Designing a minibinder against a maleylpyruvate isomerase domain protein

The target was a Paenibacillaceae protein containing a mycothiol-dependent maleylpyruvate isomerase metal-binding domain, and the sequence used may be just one domain of it. Its site combined helices and loops, with aromatic and methionine side chains among histidines and other polar groups.

Target sequence: MVTIAEVSQDLERFTIFISNLIPYSDDVLCTPIVGTWSIRDIISHIMGWDKNFSKTLNQVINNEEVKLEEHHDVQAFNEASVAFGRKMKLQDLLQEAISQRKQLTVKLNMVSESAFVRQFHNSAYTLETFLQEMFINHDKYHEEQIRKYLQTVR

Starting minibinder, 63 residues: SQKEENERALRPIAREIVRRLQKAGGEDPEEAVDDAVYMLLMWIPPEEPVEMPEEQVRSILGE

Folding the sequences together gives this model.
């Protein structure tokens, strides 16, 4: 149905979105827009999950037992990701988030087609549907929040 | 409340996810939706900010 190349392309589109954020001021990028999270916090949050899933893809590529290392406390993981990003210089964070997403897609392209559509980690998901719902649609969810805020700025 | 609004907004998304996965056949559909809502909580910020020591940050993120 959907190919690895198509999913990879959709994942990489987010790097263009991040690049479009580069010209905005620190004030704009650091103002809270969703609860306590600013745009820079949302980017940090997404990067945290990208880095975490890159480890999962290594397990798939190496035909190892897949272990989702996220703990049941998803909110603690989110807060740790945000805290990590807040210690980075803002423009370094944006560049690192772009780099991590590109590294994720490089690893995805190493996955076999059979592994891509096989049941993933004792769940209702395949790798294809997991990436669609928890990464691609997740990106769109946050992009809309950011885009809506940026319209109020200019 | 924010919790109630967030859950209300996320629940239709969770239902669509379950429908697309085509795995609700032998299981309780509402339990599958509840599980998807729980996973979708990764999409939203915590209700209150938490100061987190750097050591704990590194531990949670796996360094």
């Amino acid at each position: 149905m959907v190919t690895i190349a198509e999913v990879s392309q959709d994942l990489e589109r987010f790097t263009i979105f991040i690049s479009n954020l580069i010209p905005y001021s620190d004030d704009v990028l650091c103002t809270p827009i969703v609860g306590t999270w600013s745009i820079r916090d949302i980017i940090s949050h997404i990067m945290g999950w990208d880095k975490n899933f890159s480890k999962t893809l290594n397990q798939v590529i190496n035909n190892e037992e897949v272990k989702l290392e996220e703990h049941h406390d998803v909110q603690a993981f989110n807060e740790a990701s945000v805290a990590f990003g807040r210690k980075m210089k803002l423009q370094d964070l944006l560049q690192e988030a772009i780099s991590q997403r590109k590294q994720l897609t490089v690893k995805l392209n190493m996955v076999s087609e059979s592994a891509f559509v096989r049941q993933f980690h004792n769940s209702a998901y395949t790798l294809e549907t997991f990436l669609q719902e928890m990464f691609i649609n997740h990106d769109k969810y946050h992009e809309e929040q950011i885009r809506k805020y940026l319209q109020t700025v200019r | 409340s924010q919790k109630e609004e967030n859950e209300r907004a996320l629940r239709p998304i969770a239902r669509e996810i379950v429908r697309r996965l085509q795995k609700a056949g032998g299981e309780d559909p509402e339990e599958a939706v509840d599980d998807a809502v729980y996973m979708l909580l990764m999409w939203i910020p915590p209700e209150e900010p938490v100061e987190m020591p750097e050591e704990q940050v590194r531990s949670i993120l796996g360094e």

All structures and binding outcomes here were computed predictions, not measurements.

At the start, binder helix 1 lay against target Tyr125 and Glu133, helix 2 brought its Met42 and Trp43 against target Met134, and helix 3 covered target Ala80 and Phe84. Each step applied script-chosen mutations to the running best and was compared with it. Only improvements were carried forward.

Following Arg20Tyr and Tyr38Trp in step 1, the complex showed impaired predicted binding. Binder Arg20 had formed a salt bridge with target Glu133, and binder Tyr38 a hydrogen bond to the backbone of target His72. The variant could not be placed reliably, but losing either the charge or the hydroxyl may have hurt.

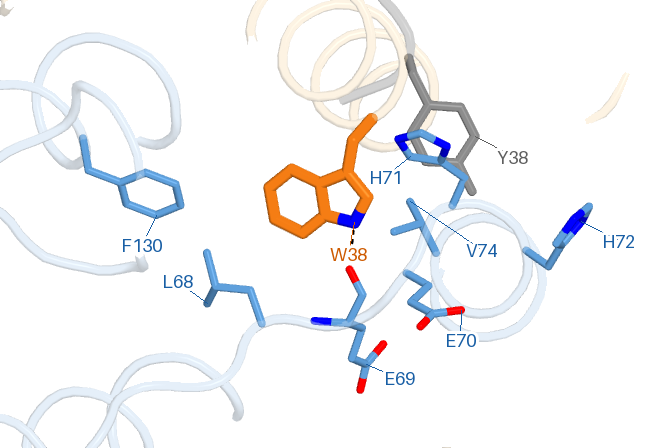
Tyr38Trp near target His71, His72 and Val74, with the old side chain gray, the new one orange and target residues blue. The close-ups each come from a single predicted structure, whose polar contacts are dashed; the text goes by what most predictions agree on, which may be fewer bonds.

Under Trp43Phe in step 2, predicted affinity went up, and the mutation was kept. The smaller ring gave up target Asn137 but retained Met134, His138 and Tyr141. Binder Ala9 and Leu10 now also met target Tyr141, and binder Asn6 hydrogen-bonded to target Gln145. Phenylalanine may have let helix 1 settle differently, although binder Ile17 and Leu21 lost contacts.

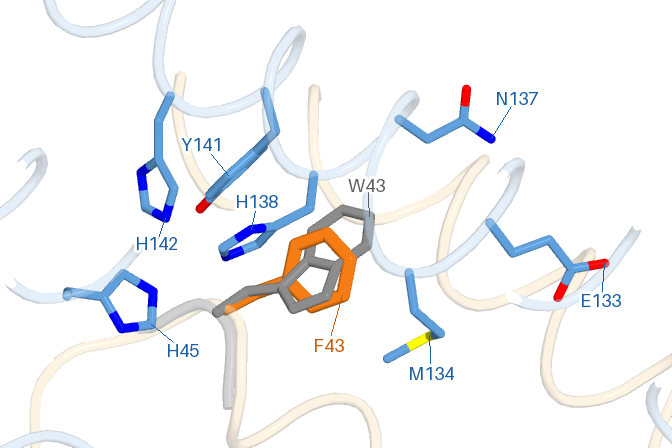
Trp43Phe among target Met134, Asn137, His138 and Tyr141.

When Met42Arg was modeled in step 3, the complex was stabilized, giving a new running best. Arginine preserved the packing against target Trp49 and Met134, lost Val74, and added a backbone hydrogen bond to target Asn78. Its long hydrocarbon stem probably stood in for methionine, and no salt bridge appeared to explain the gain.

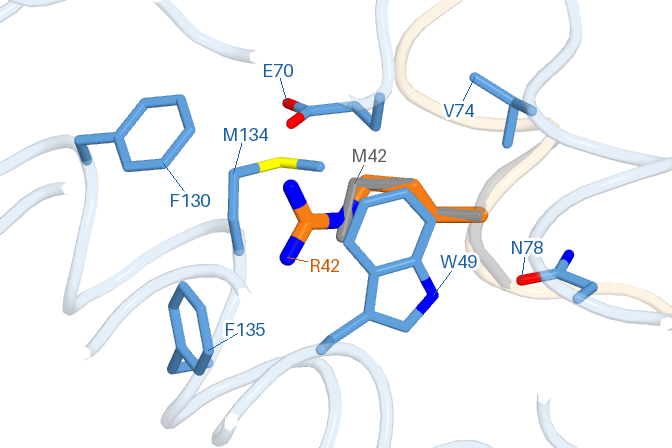
Met42Arg beside target Trp49, Asn78 and Met134.

Following Met39Tyr in step 4, predicted binding was severely impaired. The methionine had nestled against target Tyr125, Phe130 and Met134, whereas the variant had no dependable placement. In this version of the binder, a rigid ring may have been harder to accommodate than a flexible chain.

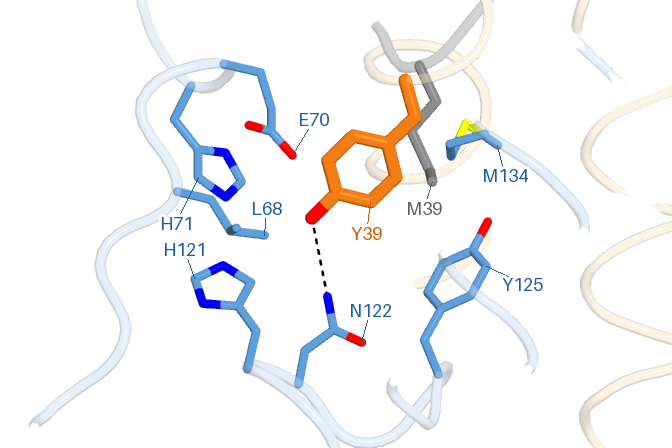
Met39Tyr near target His121, Asn122, Tyr125 and Met134.

Under Asn6His, Glu16Asp, Glu54Arg and Leu61Asn in step 5, predicted affinity fell sharply, and the binding arrangement became uncertain. Binder Glu54 had paired with target Lys87, which arginine could repel, and binder Leu61 had covered target Phe77, Ala80 and Phe84, a greasy patch ill suited to asparagine. Binder Asn6's bond to target Gln145 was also at stake, so no single cause could be assigned.

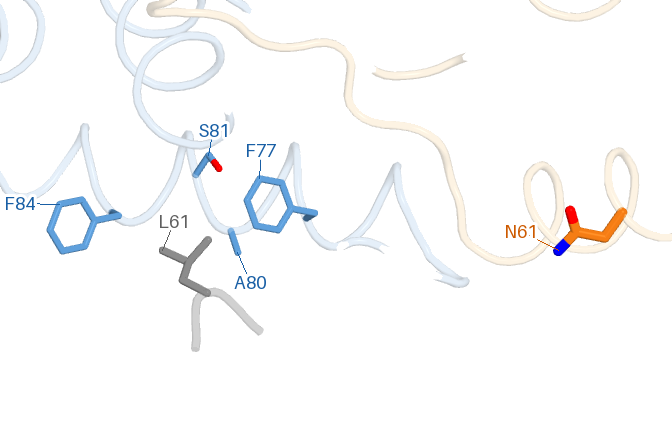
Leu61Asn near target Phe77, Ala80 and Phe84, with the variant laid onto the earlier design's pose.

When Gln2Pro, Ala24Gly, Val33Ile and Val37Ala were modeled in step 6, the complex was stabilized, and all four were kept. Binder Ala24 had rested against target Ala124, while glycine made a backbone hydrogen bond to target Gln119. The other new residues made no lasting target contact. Glycine's flexibility may have helped, but its effect was not isolated.

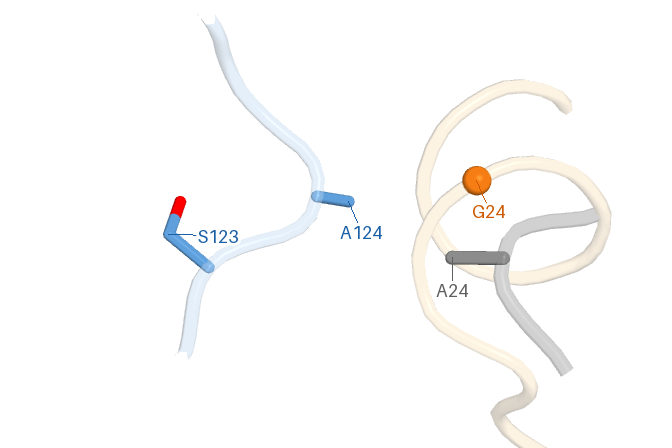
Ala24Gly beside target Ser123 and Ala124.

Following Glu16Ile in step 7, predicted binding was severely impaired. Isoleucine stayed against target Glu133 and removed a close pairing of negative charges, which would ordinarily help. However, binder Asn6 lost target Gln145 and binder Ala9 lost target Tyr141, while binder Arg8 and Arg19 gained salt bridges. A shift of helix 1 may have outweighed the local relief.

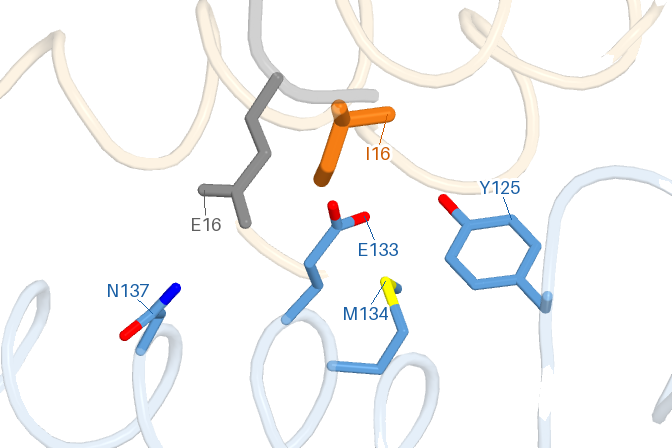
Glu16Ile near target Glu133, Met134 and Asn137.

Under Leu61Glu in step 8, predicted affinity dropped steeply. Leucine had contacted target Phe77, Ala80, Ser81 and Phe84, with a backbone hydrogen bond to Lys55, but glutamate retained only Phe84. Binder Glu54 also lost its salt bridge to target Lys87. A charge on this largely nonpolar surface probably loosened helix 3.

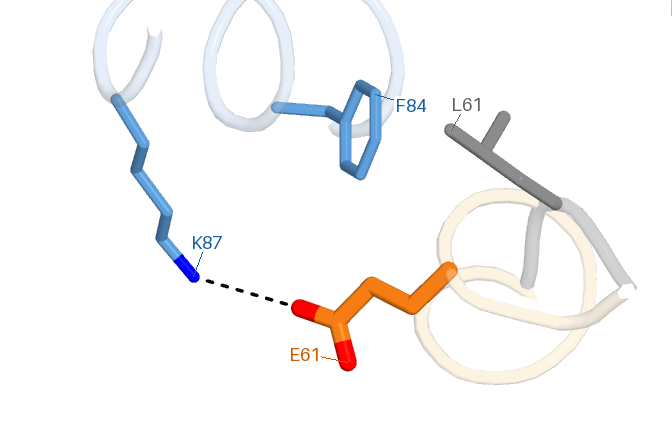
Leu61Glu near target Phe84 and Lys87, with the old binder laid onto the new pose.

When Met39Tyr and Pro53Leu were modeled in step 9, the complex was stabilized, and both joined the running best. Tyrosine kept methionine's contacts with target Tyr125 and Met134, reached Glu70, and hydrogen-bonded to His121 and Asn122, suiting a site both greasy and polar. Binder Leu53 made no persistent target contact. Since Met39Tyr alone had fared badly in step 4, its fit apparently depended on Leu53, the step 6 mutations, or both.

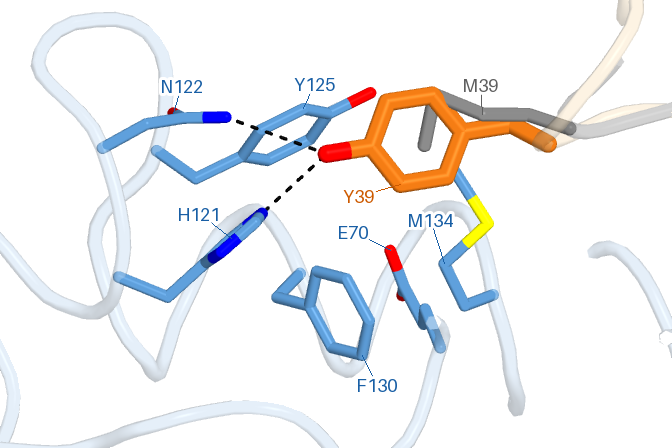
Met39Tyr among target Glu70, His121, Asn122 and Tyr125.

Following Arg42Tyr and Glu47Asp in step 10, the complex showed impaired predicted binding. Tyrosine still lay against target Trp49 and Met134 but lacked the hydrogen bond that arginine by now made to the Met134 backbone. The shorter aspartate only grazed target Thr36, to which glutamate had hydrogen-bonded. Either loss could have accounted for the decline.

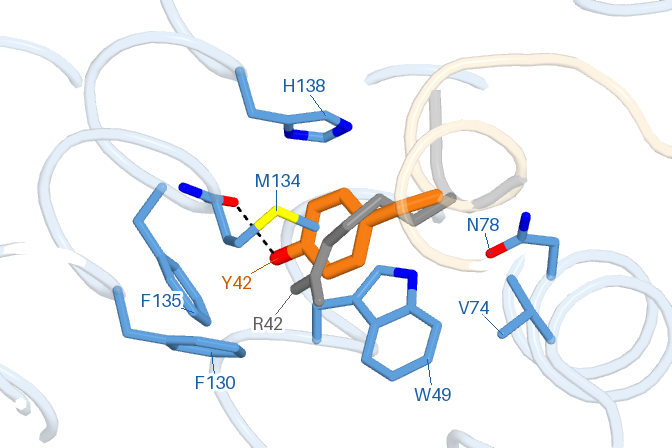
Arg42Tyr beside target Trp49, Met134 and His138.

Under Glu16Ile and Pro46Gly in step 11, predicted affinity went far down, leaving no trustworthy arrangement to inspect. Binder Glu16 had been hydrogen-bonded to target Asn137, and binder Pro46 had sat against target Trp37, Gln75 and Glu79. Glycine removed that ring and may have slackened the loop, though Glu16Ile had already been damaging alone.

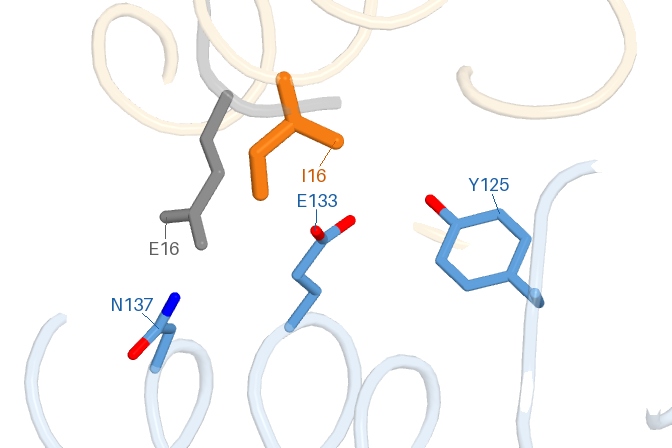
Glu16Ile near target Glu133 and Asn137, with the variant laid onto the earlier design's pose.

When Glu16Ile and Gly26Met were modeled in step 12, the complex was stabilized, and both were carried forward. Isoleucine again touched target Glu133 without repelling it, and gave up the bond to Asn137. Unlike in step 7, no other helix 1 contacts were lost. Binder Met26, in a loop, had no regular target partner. The contacts did not explain the reversal, which may have depended on Met26 or on earlier mutations.

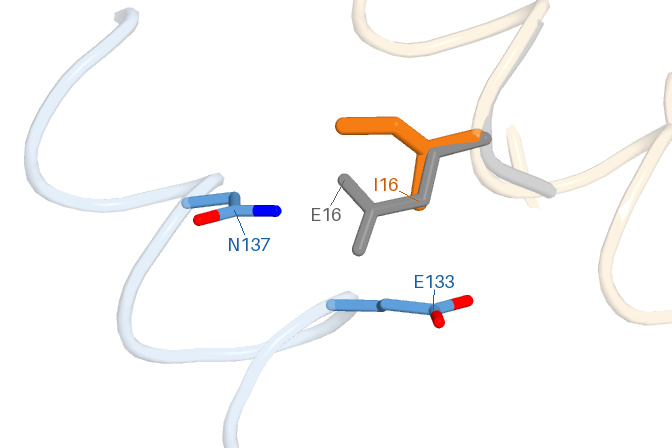
Glu16Ile beside target Glu133 and Asn137.

Following Gly24Pro, Phe43Tyr, Ile44Val and Pro45Tyr in step 13, predicted binding was greatly impaired. Binder Pro24 lost glycine's backbone bond to target Ser123, and proline tends to distort helices. Binder Tyr45 kept target Trp37 but lost Val34. Although binder Tyr43 added hydrogen bonds to the target backbone at Glu133 and His138, binder Asn6 and Leu10 lost contacts with target Tyr141. Disturbance of helix 1 was one plausible cause.

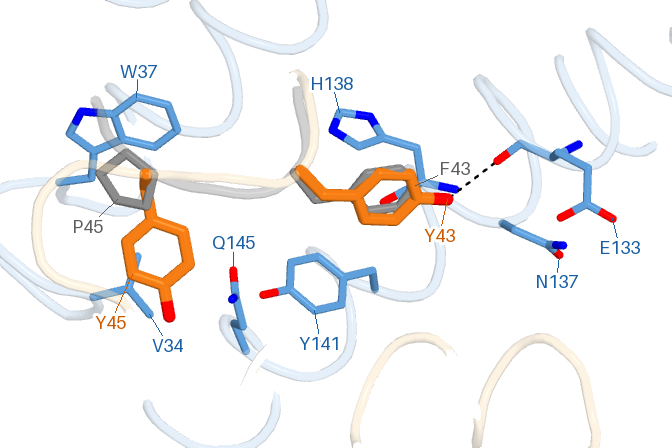
Phe43Tyr and Pro45Tyr with target Val34, Trp37, His138 and Tyr141.

Under Glu7Arg, Ala32Ile, Asp35Thr and Pro46Lys in step 14, predicted affinity rose, producing a new running best. Binder Lys46 touched only target Glu79, giving up proline's contacts with Trp37 and Gln75, while binder Arg42 gained packing against target His138. The other mutated positions made no consistent target contact. A less negative binder might have suited this glutamate-bearing site, but the contacts left the gain largely unexplained.

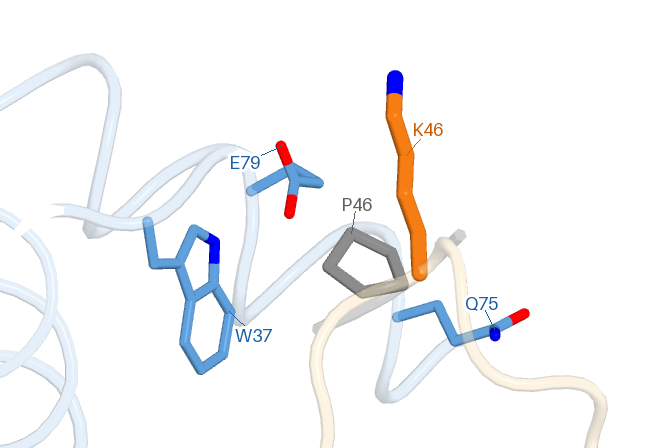
Pro46Lys near target Trp37, Gln75 and Glu79.

When Ile17Tyr, Arg20Leu, Leu41Val and Arg42Phe were modeled in step 15, the complex was strongly destabilized. Binder Leu20 kept only target Tyr125, losing the salt bridge to Glu133. Binder Phe42 preserved the packing but lost hydrogen bonds to target Met134 and His138. Binder Val41 no longer reached target Gln75, while binder Tyr17 added contact with target Glu133. Losing both arginines' polar interactions was a likely, though unisolated, cause.

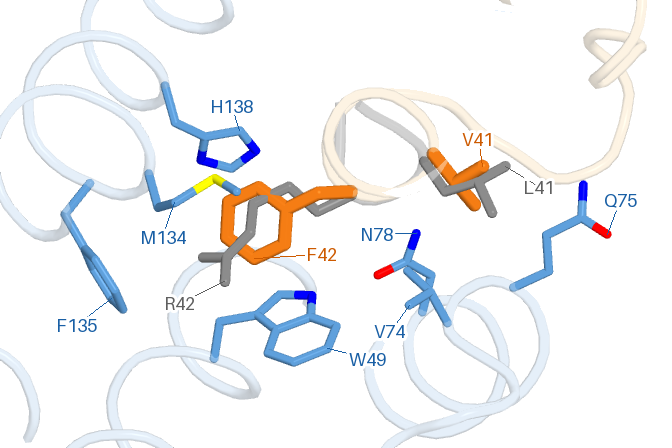
Arg42Phe and Leu41Val among target Trp49, Val74, Gln75 and Met134.

Following Arg42Val and Phe43Gln in step 16, predicted binding was much weaker. The short valine still touched target Trp49 but no longer reached Met134 or His138. Glutamine remained against target His138 and Tyr141, though a polar amide probably matched those rings less well than phenylalanine had.

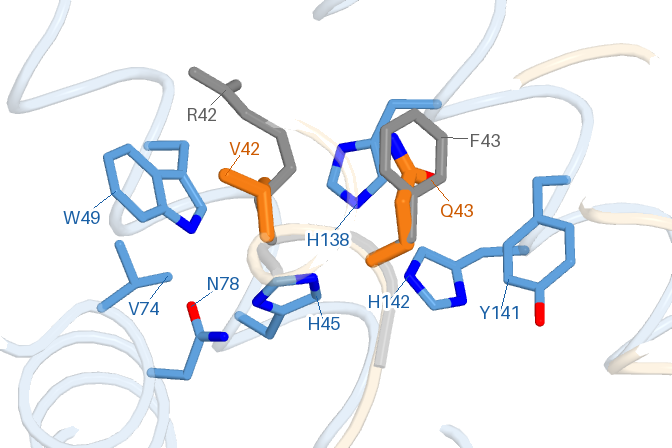
Arg42Val and Phe43Gln with target Trp49, His138 and Tyr141.

Under Arg20Leu and Glu47Arg in step 17, predicted affinity went down sharply. Leucine kept much of arginine's packing but could not form the salt bridge with target Glu133. Binder Arg47 left target Thr36 for a salt bridge with target Asp73. That new pairing apparently did not repay the losses.

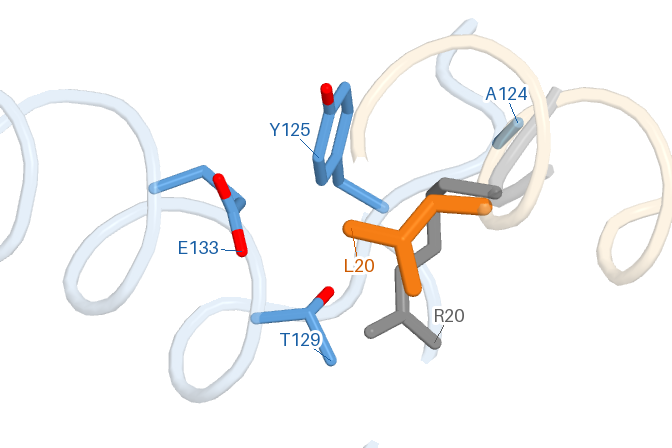
Arg20Leu beside target Tyr125, Thr129 and Glu133.

When Glu5Asp and Lys46Pro were modeled in step 18, the complex was essentially unaffected, so the running best stood. The shorter aspartate lost the salt bridge to target Lys148, while proline regained contact with target Trp37. These effects may have cancelled, or both may have been small.

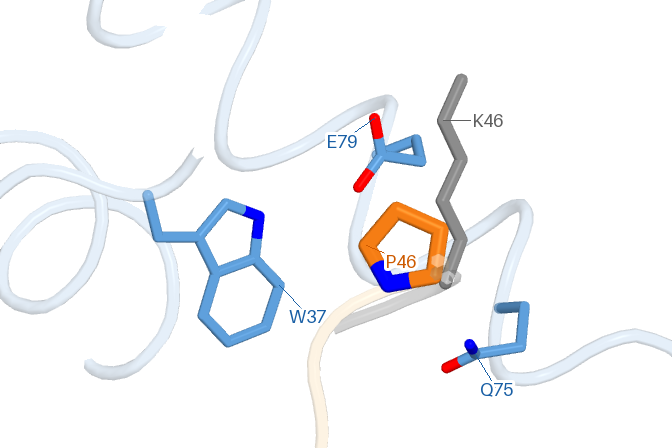
Lys46Pro near target Trp37, Gln75 and Glu79.

The overall best was the design from step 14, predicted to bind far better than the start and with a confidently modeled interface.

Final sequence: SPKEENRRALRPIARIIVRRLQKGGMEDPEEIIDTAAYYLLRFIPKEEPVEMLEEQVRSILGE

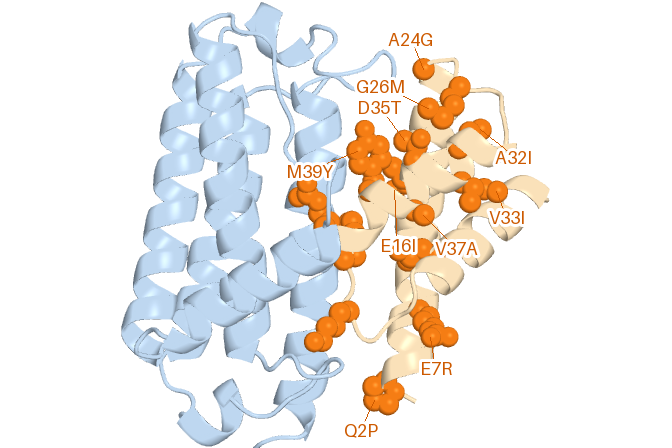
The whole final complex, with the target pale blue, the binder pale orange and side chains that differ from the start as orange spheres.

The predictions favored an interface centered on the end of binder helix 2. Position 42 did best with arginine, which lay along target Trp49 and His138 and hydrogen-bonded to the Met134 backbone. Position 43 did best with phenylalanine against target His138 and Tyr141. Tyrosine at binder position 39 linked packing on target Tyr125 to hydrogen bonds with His121 and Asn122, but, like isoleucine at 16, it was favored only in a suitable sequence background.

Around that center, the favored design paired binder Arg20 with target Glu133 and binder Glu47 with target Thr36, and gathered the nonpolar binder Ala9, Leu10 and Ile13 around target Tyr141. Leucine at binder position 61 was preferred to glutamate when tested, although it was not among the final contacts. Besides a negative charge there, the predictions disfavored designs with aromatic or short side chains at 42, uncharged ones at 20, polar ones at 43, proline at 24 or glycine at 46. Those warnings came from combined mutations, so each remained tentative on its own.